# Editing a nanobody against a HicA family toxin

The target is a type II toxin-antitoxin system HicA family toxin from Chlorobiaceae.

Target sequence: MKKTAQLTLLETAIKELGYTLRYEKGNFLGGECRLHENRVVVVNRFLPLEGKIHTLSKVIRQLNPPGLSKEIAAIIDNQVSEGLFSSPEN

Starting nanobody, numbered sequentially along the chain: QVQLQESGGGLVQPGGSLRLSCAASGFPVRTKSMGWFRQAPGKEREFVAASNYVLNRTNYADSVKGRFTISTDNAKNTVYLQMNSLNSGDTAVYYCAARDPGKRLSRSAEDYDYWGQGTQVTVSS

Structure prediction before any mutation:
């Protein structure tokens, strides 16, 4: 699956979980996104494609929703593995 | 261009089965909430079933629960409605519908942005 398609699925999952997703510039206090109590996910708009995929995967893991599709689960699991074994060249 | 095209309707005897197809173009079906509605003559369009692929959730009208199954074939970009144990109350034009992602599965036709032209299902003796 192309990375753009992976990002689209993660964005779809966030929205279907009842969250508003926004990409904004601003201060993220050393993080990549903010999760607001009023169901808003704000992601640093300047993240590269892979960074957005990693960030939204982390958000979905934190939400820990039941019953995700196998495709979404695989994307998220791959990000956990990449996070543990990321190339030092990044 | 988003397009939805239903097929598979027809005439069937009571107790019979039928599978409706909804072929989508212009978007991957897994990225929207997909639904089936039906409209009998002289009645308002009513909810039948909906699915949310990414959350692996489905919702059915009470009148069809246990008899109808909504499913998705991502390779064909098609949504199905398997209809079993059909009765005369199931006679209607069936519509496929899609909505952009939202907070939950919707049973309200007003929440769906895209519609097919419908396929007639007739259950007769």

All structures and binding changes here come from computational predictions, not from measurements.

## Round 1: R30K

Is R30K, in the binder's CDR1, likely to hurt the interaction with the target?

Result: No, it is predicted to help. Both arginine and lysine lie against target L9 and form a salt bridge with target E71, while binder Y53 stops packing against that glutamate. The slimmer lysine may fit the site more comfortably, though the contacts do not explain the gain. R30K joins the parent sequence, the best design so far, on which the next edit is made.

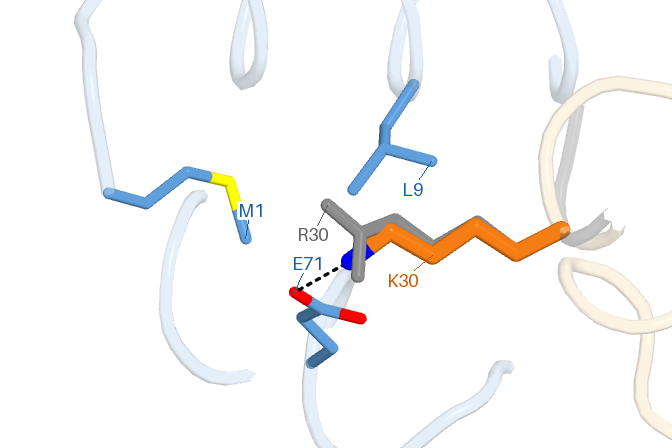
R30K beside target M1, L9 and E71, with the old side chain in gray, the new one in orange and target residues in blue. Here and below, any dashes link polar atoms that lie close in one sampled model; the text counts only contacts that most of the models share.

## Round 2: R104Q

Up, down or flat: how does R104Q, in the binder's CDR3, affect binding?

Result: Flat, by prediction. Neither arginine nor glutamine makes lasting contact with the target here, which probably explains why removing the charge matters so little. The edit is not kept.

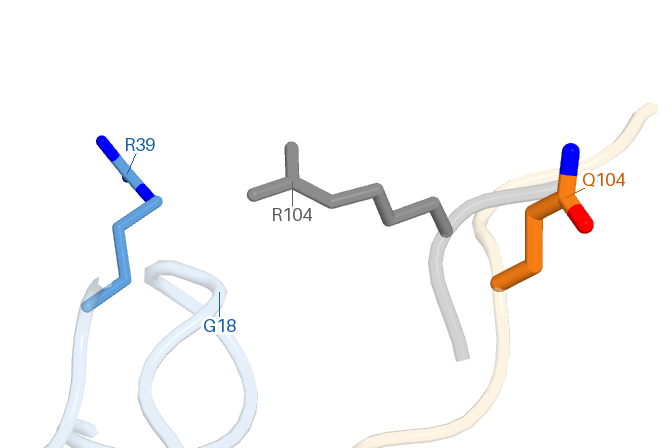
R104Q, shown with target G18 and R39.

## Round 3: S33D

Should S33D, in CDR1, be considered a gain-of-binding edit?

Result: No, it is predicted to lose binding. The serine only grazes target E16, and aspartate puts a negative charge beside that glutamate. Binder N52 loses its hydrogen bond to E16, and binder V54 its packing there. New contacts from binder N56, R57 and K103 apparently fail to offset the likely repulsion. The parent sequence keeps S33.

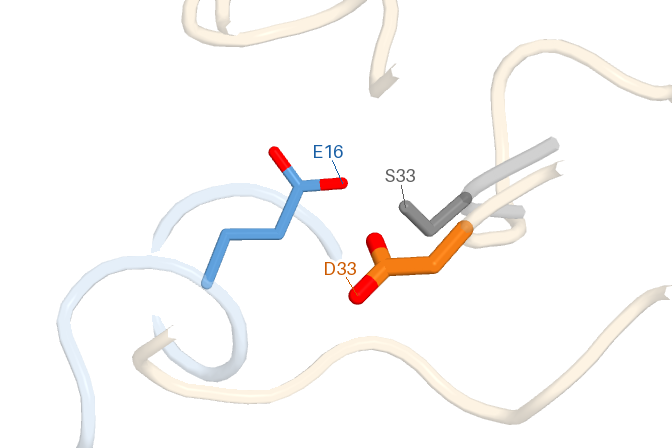
S33D, shown with target E16.

## Round 4: K30R and R104P

True or false: a variant with K30R in CDR1 and R104P in CDR3 would outperform the parent sequence.

Result: False, it is expected to underperform. Binder R30 retains the contact with target L9 and the salt bridge to target E71, and adds packing against the latter. Binder position 104 still has no stable partner. The loss agrees with the preference for lysine in round 1, but proline may also constrain CDR3. Neither edit is kept.

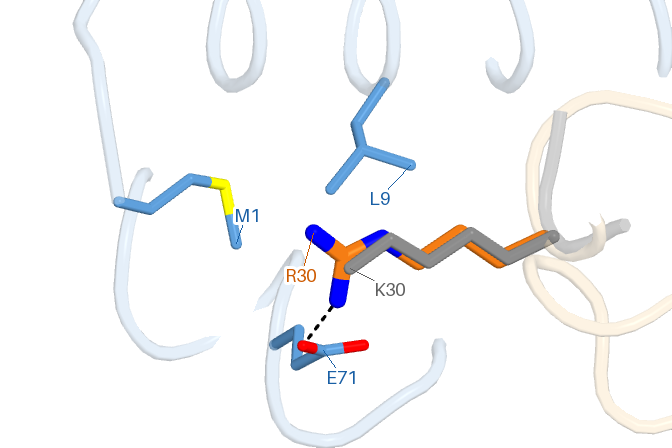
K30R, shown with target M1, L9 and E71.

## Round 5: V54W and G102V

Do V54W in CDR2 and G102V in CDR3 make the binder less effective?

Result: Yes, far less effective in the prediction. In the parent sequence, V54 nestles among target T12, A13, E16 and I72, all in helices, and its backbone hydrogen-bonds to that of target S69. Binder G102 brushes target K15 and E16. The variant cannot be placed reliably on the target. Tryptophan is plausibly too large for the valine's site, although branching at 102 could also disturb CDR3. Both edits are dropped.

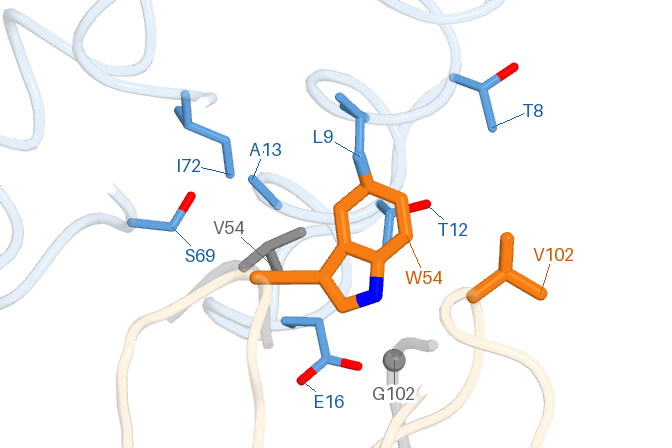
V54W and G102V, shown with target T8, L9, T12, A13, E16, S69 and I72.

## Round 6: S33T

Could you say whether S33T, in CDR1, is likely to hurt the interaction?

Result: No, predicted binding stays about the same. Threonine, like serine, is neutral and only skims target E16. Binder N52 stops packing against that residue, and binder L55 against target L17, at no evident cost. The extra methyl group seems tolerated, but the parent sequence is unchanged.

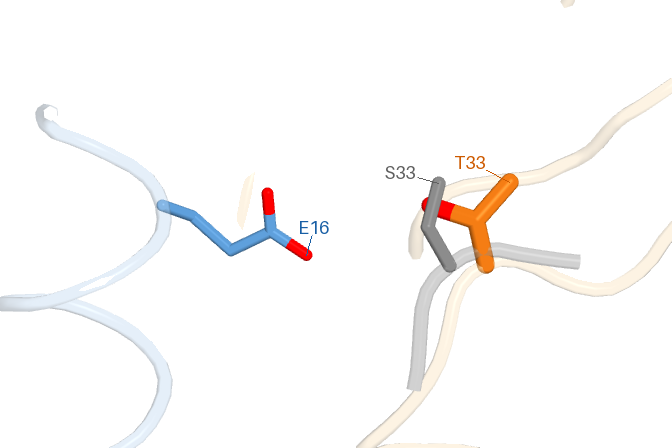
S33T, shown with target E16.

## Round 7: N52K and N56L

Does binding go up, down or stay flat with N52K and N56L, both in CDR2?

Result: Down, according to the prediction. Binder N52 packs against target E16 and hydrogen-bonds to it. Lysine keeps the packing and bonds to the glutamate's backbone, without forming the salt bridge its charge might suggest. Binder N56 lightly touches the target loop from G67 to S69, where leucine rests against L68 and S69. The lysine may be too long, or that loop may prefer a polar partner; the pair cannot tell us which. Neither edit is carried forward.

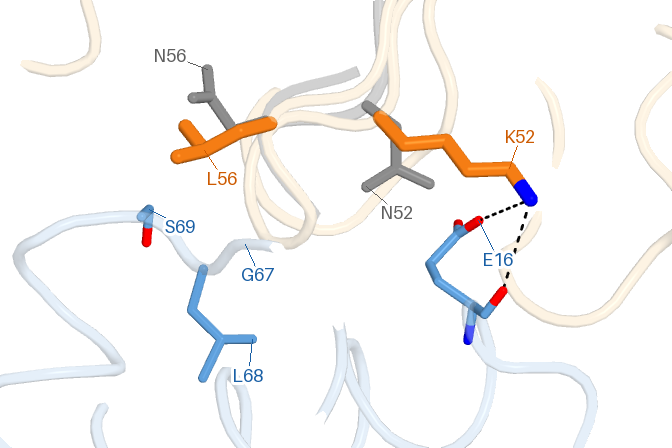
N52K and N56L, shown with target E16, G67, L68 and S69.

## Round 8: L55S and N56S

Do the CDR2 edits L55S and N56S make a gain-of-binding variant?

Result: No, a large loss of binding is predicted. In the parent sequence, L55 lies against target E16 and L17, while N56 has only glancing contact with target G67, L68 and S69. With two serines, no dependable complex emerges. Losing the leucine's nonpolar surface is a likely cause, though the edits are not tested separately. The parent sequence stands.

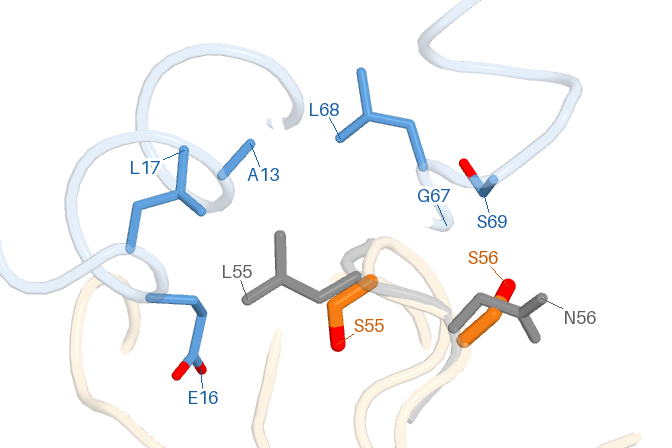
L55S and N56S laid onto the earlier design's pose, with target A13, E16, L17, G67, L68 and S69.

## Round 9: G102S and K103H

True or false: the CDR3 variant with G102S and K103H would bind better than the parent sequence.

Result: True, it is predicted to bind better. Binder S102 grazes target K15 and E16, as glycine does. Binder K103 has no consistent contact, whereas histidine settles against target L17 and G18 and makes a backbone-to-backbone hydrogen bond with target E16.

In CDR2, the backbones of V54 and L55 gain hydrogen bonds to that glutamate, N52 loses its own, and L55 reaches target P65. The compact histidine ring may suit the end of the target helix, but serine could also help by shaping the loop. Both edits enter the parent sequence.

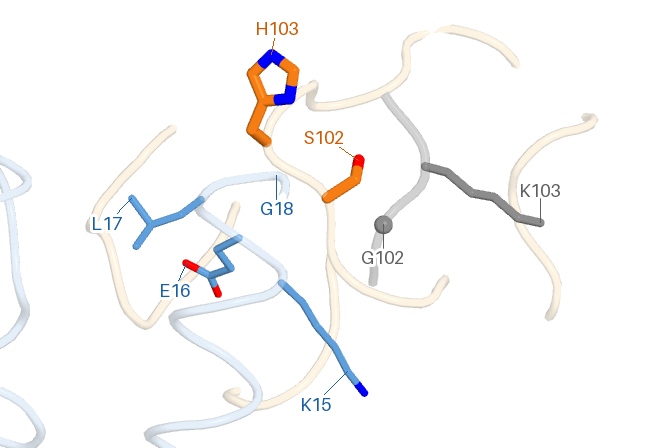
G102S and K103H with target K15, E16, L17 and G18, the old binder laid onto the new pose.

## Round 10: V54G

Does V54G, in CDR2, render the binder less effective?

Result: Yes, predicted binding falls sharply. Glycine removes the side chain that fits among target T12, A13, E16 and I72, and the model finds no trustworthy arrangement. The added flexibility may also unsettle the backbone hydrogen bonds to target E16 and S69. Together with round 5, this suggests a site that needs filling by a nonpolar group of modest size. V54 stays.

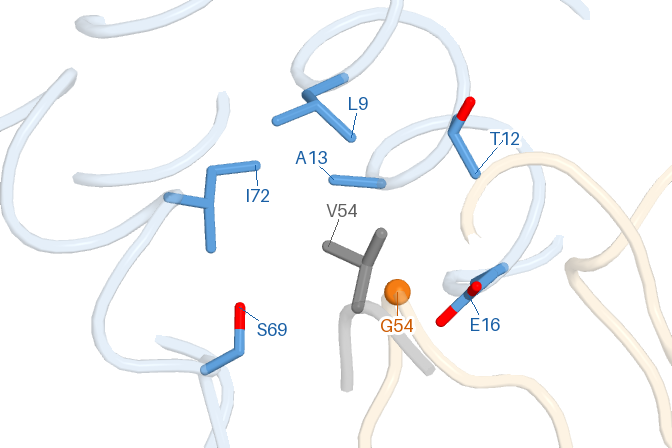
V54G laid onto the earlier design's pose, with target L9, T12, A13, E16, S69 and I72.

## Round 11: K30N and P101W

Would you expect K30N in CDR1 and P101W in CDR3 to hurt the interaction?

Result: Yes, they are predicted to hurt it badly. In the parent sequence, K30 touches target L9 and pairs with target E71, and P101 rests on target K15. The variant has no reliable binding position. Asparagine cannot form the salt bridge, and tryptophan replaces a small, rigid ring with a bulky one, so either could be responsible. Both are discarded.

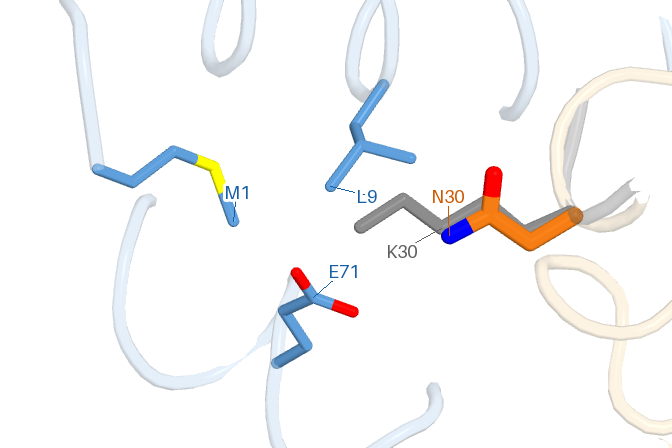
K30N laid onto the earlier design's pose, with target M1, L9 and E71.

## Round 12: Y53D and N56D

Up, down or flat: what do Y53D and N56D, in CDR2, do to binding?

Result: Down, by a wide predicted margin. Binder Y53 lies against target S69 and hydrogen-bonds to target E71, and binder N56 now bonds to the backbone of target G67. The variant cannot be positioned with confidence. It loses an aromatic ring and brings two negative charges toward a surface bearing target E16 and E71, which probably repel them. Neither edit is kept.

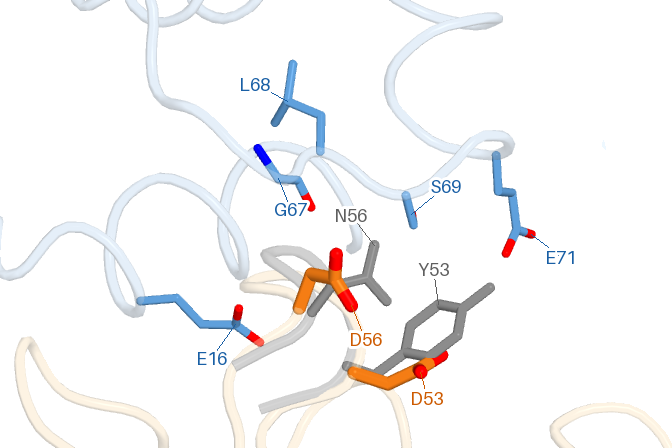
Y53D and N56D laid onto the earlier design's pose, with target E16, G67, L68, S69 and E71.

## Round 13: Y53E and N56D

Should Y53E with N56D count as a gain-of-binding variant?

Result: No, its computed binding is far weaker. The same CDR2 contacts with target G67, S69 and E71 are at stake, and again no convincing complex appears. Glutamate's longer reach brings no rescue, which fits a problem of charge or of the missing ring. Since both variants include N56D, the loss cannot be assigned to position 53 alone. The parent sequence is retained.

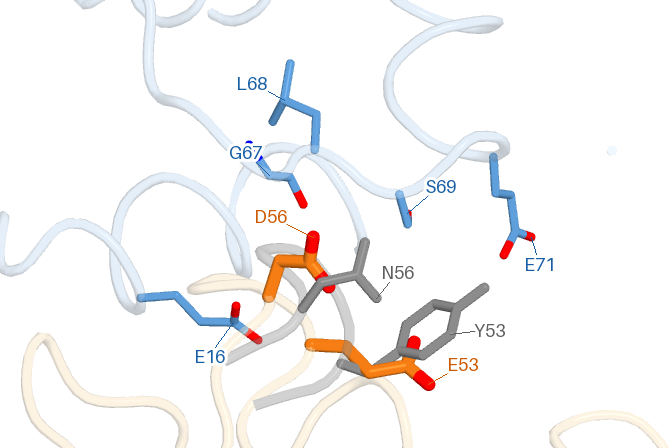
Y53E and N56D laid onto the earlier design's pose, with target E16, G67, L68, S69 and E71.

## Round 14: S33I and N52G

True or false: combining S33I in CDR1 with N52G in CDR2 would beat the parent sequence.

Result: True, modelled binding improves. Binder position 33 goes from no regular contact to a light touch on target E16, while position 52 goes from packing against that glutamate to merely brushing it.

The larger changes occur nearby. Binder R57 gains a salt bridge with target E16, and binder N56 adds hydrogen bonds to the backbone of target G67 and L68. Binder V54 and L55 give up their backbone bonds to E16, and L55 leaves target P65. Glycine may make room for R57 while isoleucine supports the shifted loop, but neither edit is isolated. Both join the parent sequence.

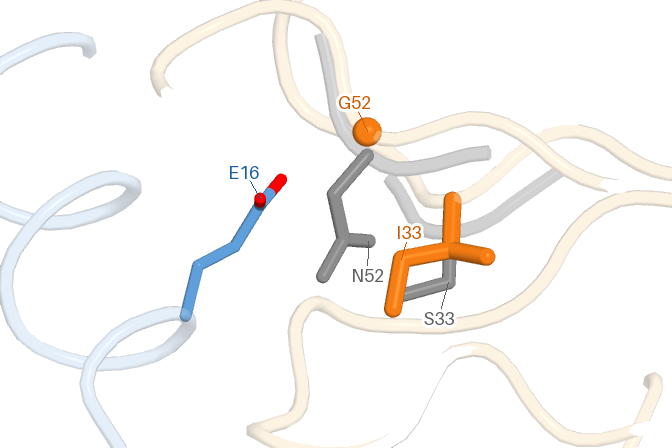
S33I and N52G, shown with target E16.

## Round 15: K32Y and G52R

Is the binder less effective with K32Y in CDR1 and G52R in CDR2?

Result: Yes, it is expected to be much less effective. Binder K32 and G52 both make only faint contact with target E16, yet the variant has no credible placement. Arginine at 52 may crowd the spot where binder R57 already pairs with that glutamate, echoing the loss in round 7. K32Y also removes a positive charge near it and may contribute. Both edits are dropped.

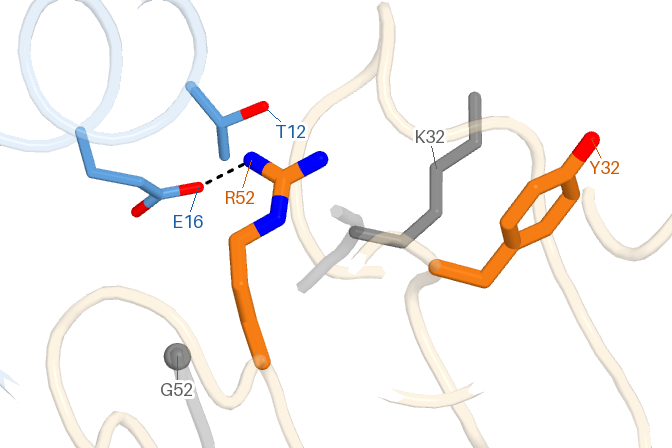
K32Y and G52R, shown with target T12 and E16.

## Round 16: Y53R

Is Y53R, in CDR2, likely to harm the interaction?

Result: Yes, the predicted harm is large. Tyrosine packs against target S69 and hydrogen-bonds to target E71. Arginine could in principle pair with that glutamate, but no reliable complex is found. Since variants of either charge fare poorly here, the site probably favors tyrosine's neutral, aromatic shape. Y53 stays.

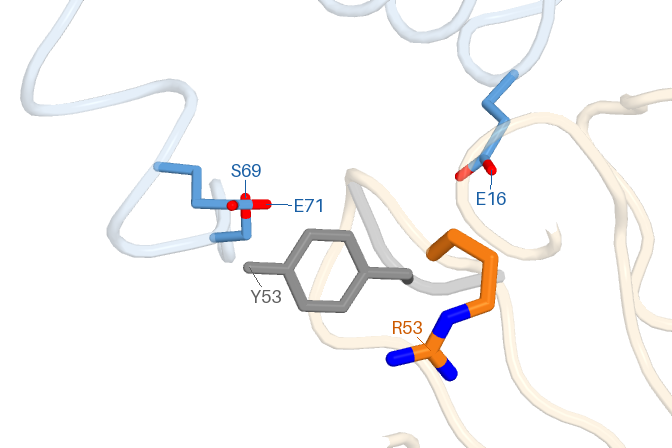
Y53R, shown with target E16, S69 and E71.

## Round 17: Y53F and N56P

Up, down or flat: how do the CDR2 edits Y53F and N56P affect binding?

Result: Down, in the prediction. Lacking the hydroxyl, binder F53 loses the hydrogen bond to target E71 and only skims target E16, S69 and E71. Binder P56 rests on target S69 but cannot donate hydrogen bonds, and those to target G67 and L68 vanish.

Binder L55 gains contacts with target E16 and G67, and binder P101 with target K15, while binder V54 loses its packing on target E16. The missing hydrogen bonds plausibly explain the decline, though each edit's share is unknown. Neither is kept.

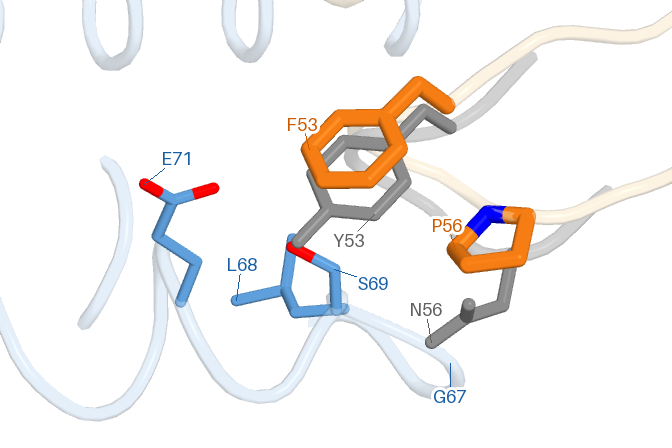
Y53F and N56P, shown with target G67, L68, S69 and E71.

## The final design

The best design comes from round 14 and carries R30K, S33I, N52G, G102S and K103H. It is predicted to bind far better than the starting nanobody, and its interface is modelled with confidence.

Final sequence: QVQLQESGGGLVQPGGSLRLSCAASGFPVKTKIMGWFRQAPGKEREFVAASGYVLNRTNYADSVKGRFTISTDNAKNTVYLQMNSLNSGDTAVYYCAARDPSHRLSRSAEDYDYWGQGTQVTVSS

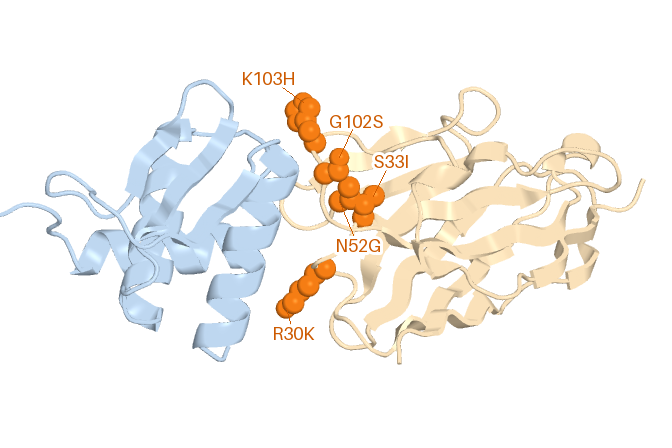
The whole final complex, with the target in pale blue, the binder in pale orange and side chains that differ from the start as orange spheres.

## What this target wants from a binder

The predictions favor an interface centered on CDR2. Single edits give the clearest support for a compact nonpolar V54 among target T12, A13, E16 and I72, and for Y53, with its ring by target S69 and its hydrogen bond to target E71. Contacts and paired edits also point to a hydrophobic L55 against target E16 and L17, a neutral, hydrogen-bonding N56 along the backbone of target G67 and L68, and a positive R57 paired with target E16.

Around this core, the predictions prefer lysine to arginine at binder position 30, beside target L9 and E71. They also favor binder I33 with G52, and S102 with H103, whose ring lies against target G18. Binder T31 and P101 add packing against target T8 and T12, respectively.

The predictions argue against acidic residues facing target E16 or E71, a charge at binder position 53, and removing the side chain at 54. Less certainly, because the evidence comes from paired edits, they disfavor long basic residues at 52, tryptophan at 54 or 101, and a small polar residue at 55. Positive charge seems useful near this target's glutamates only where the side chain also fits.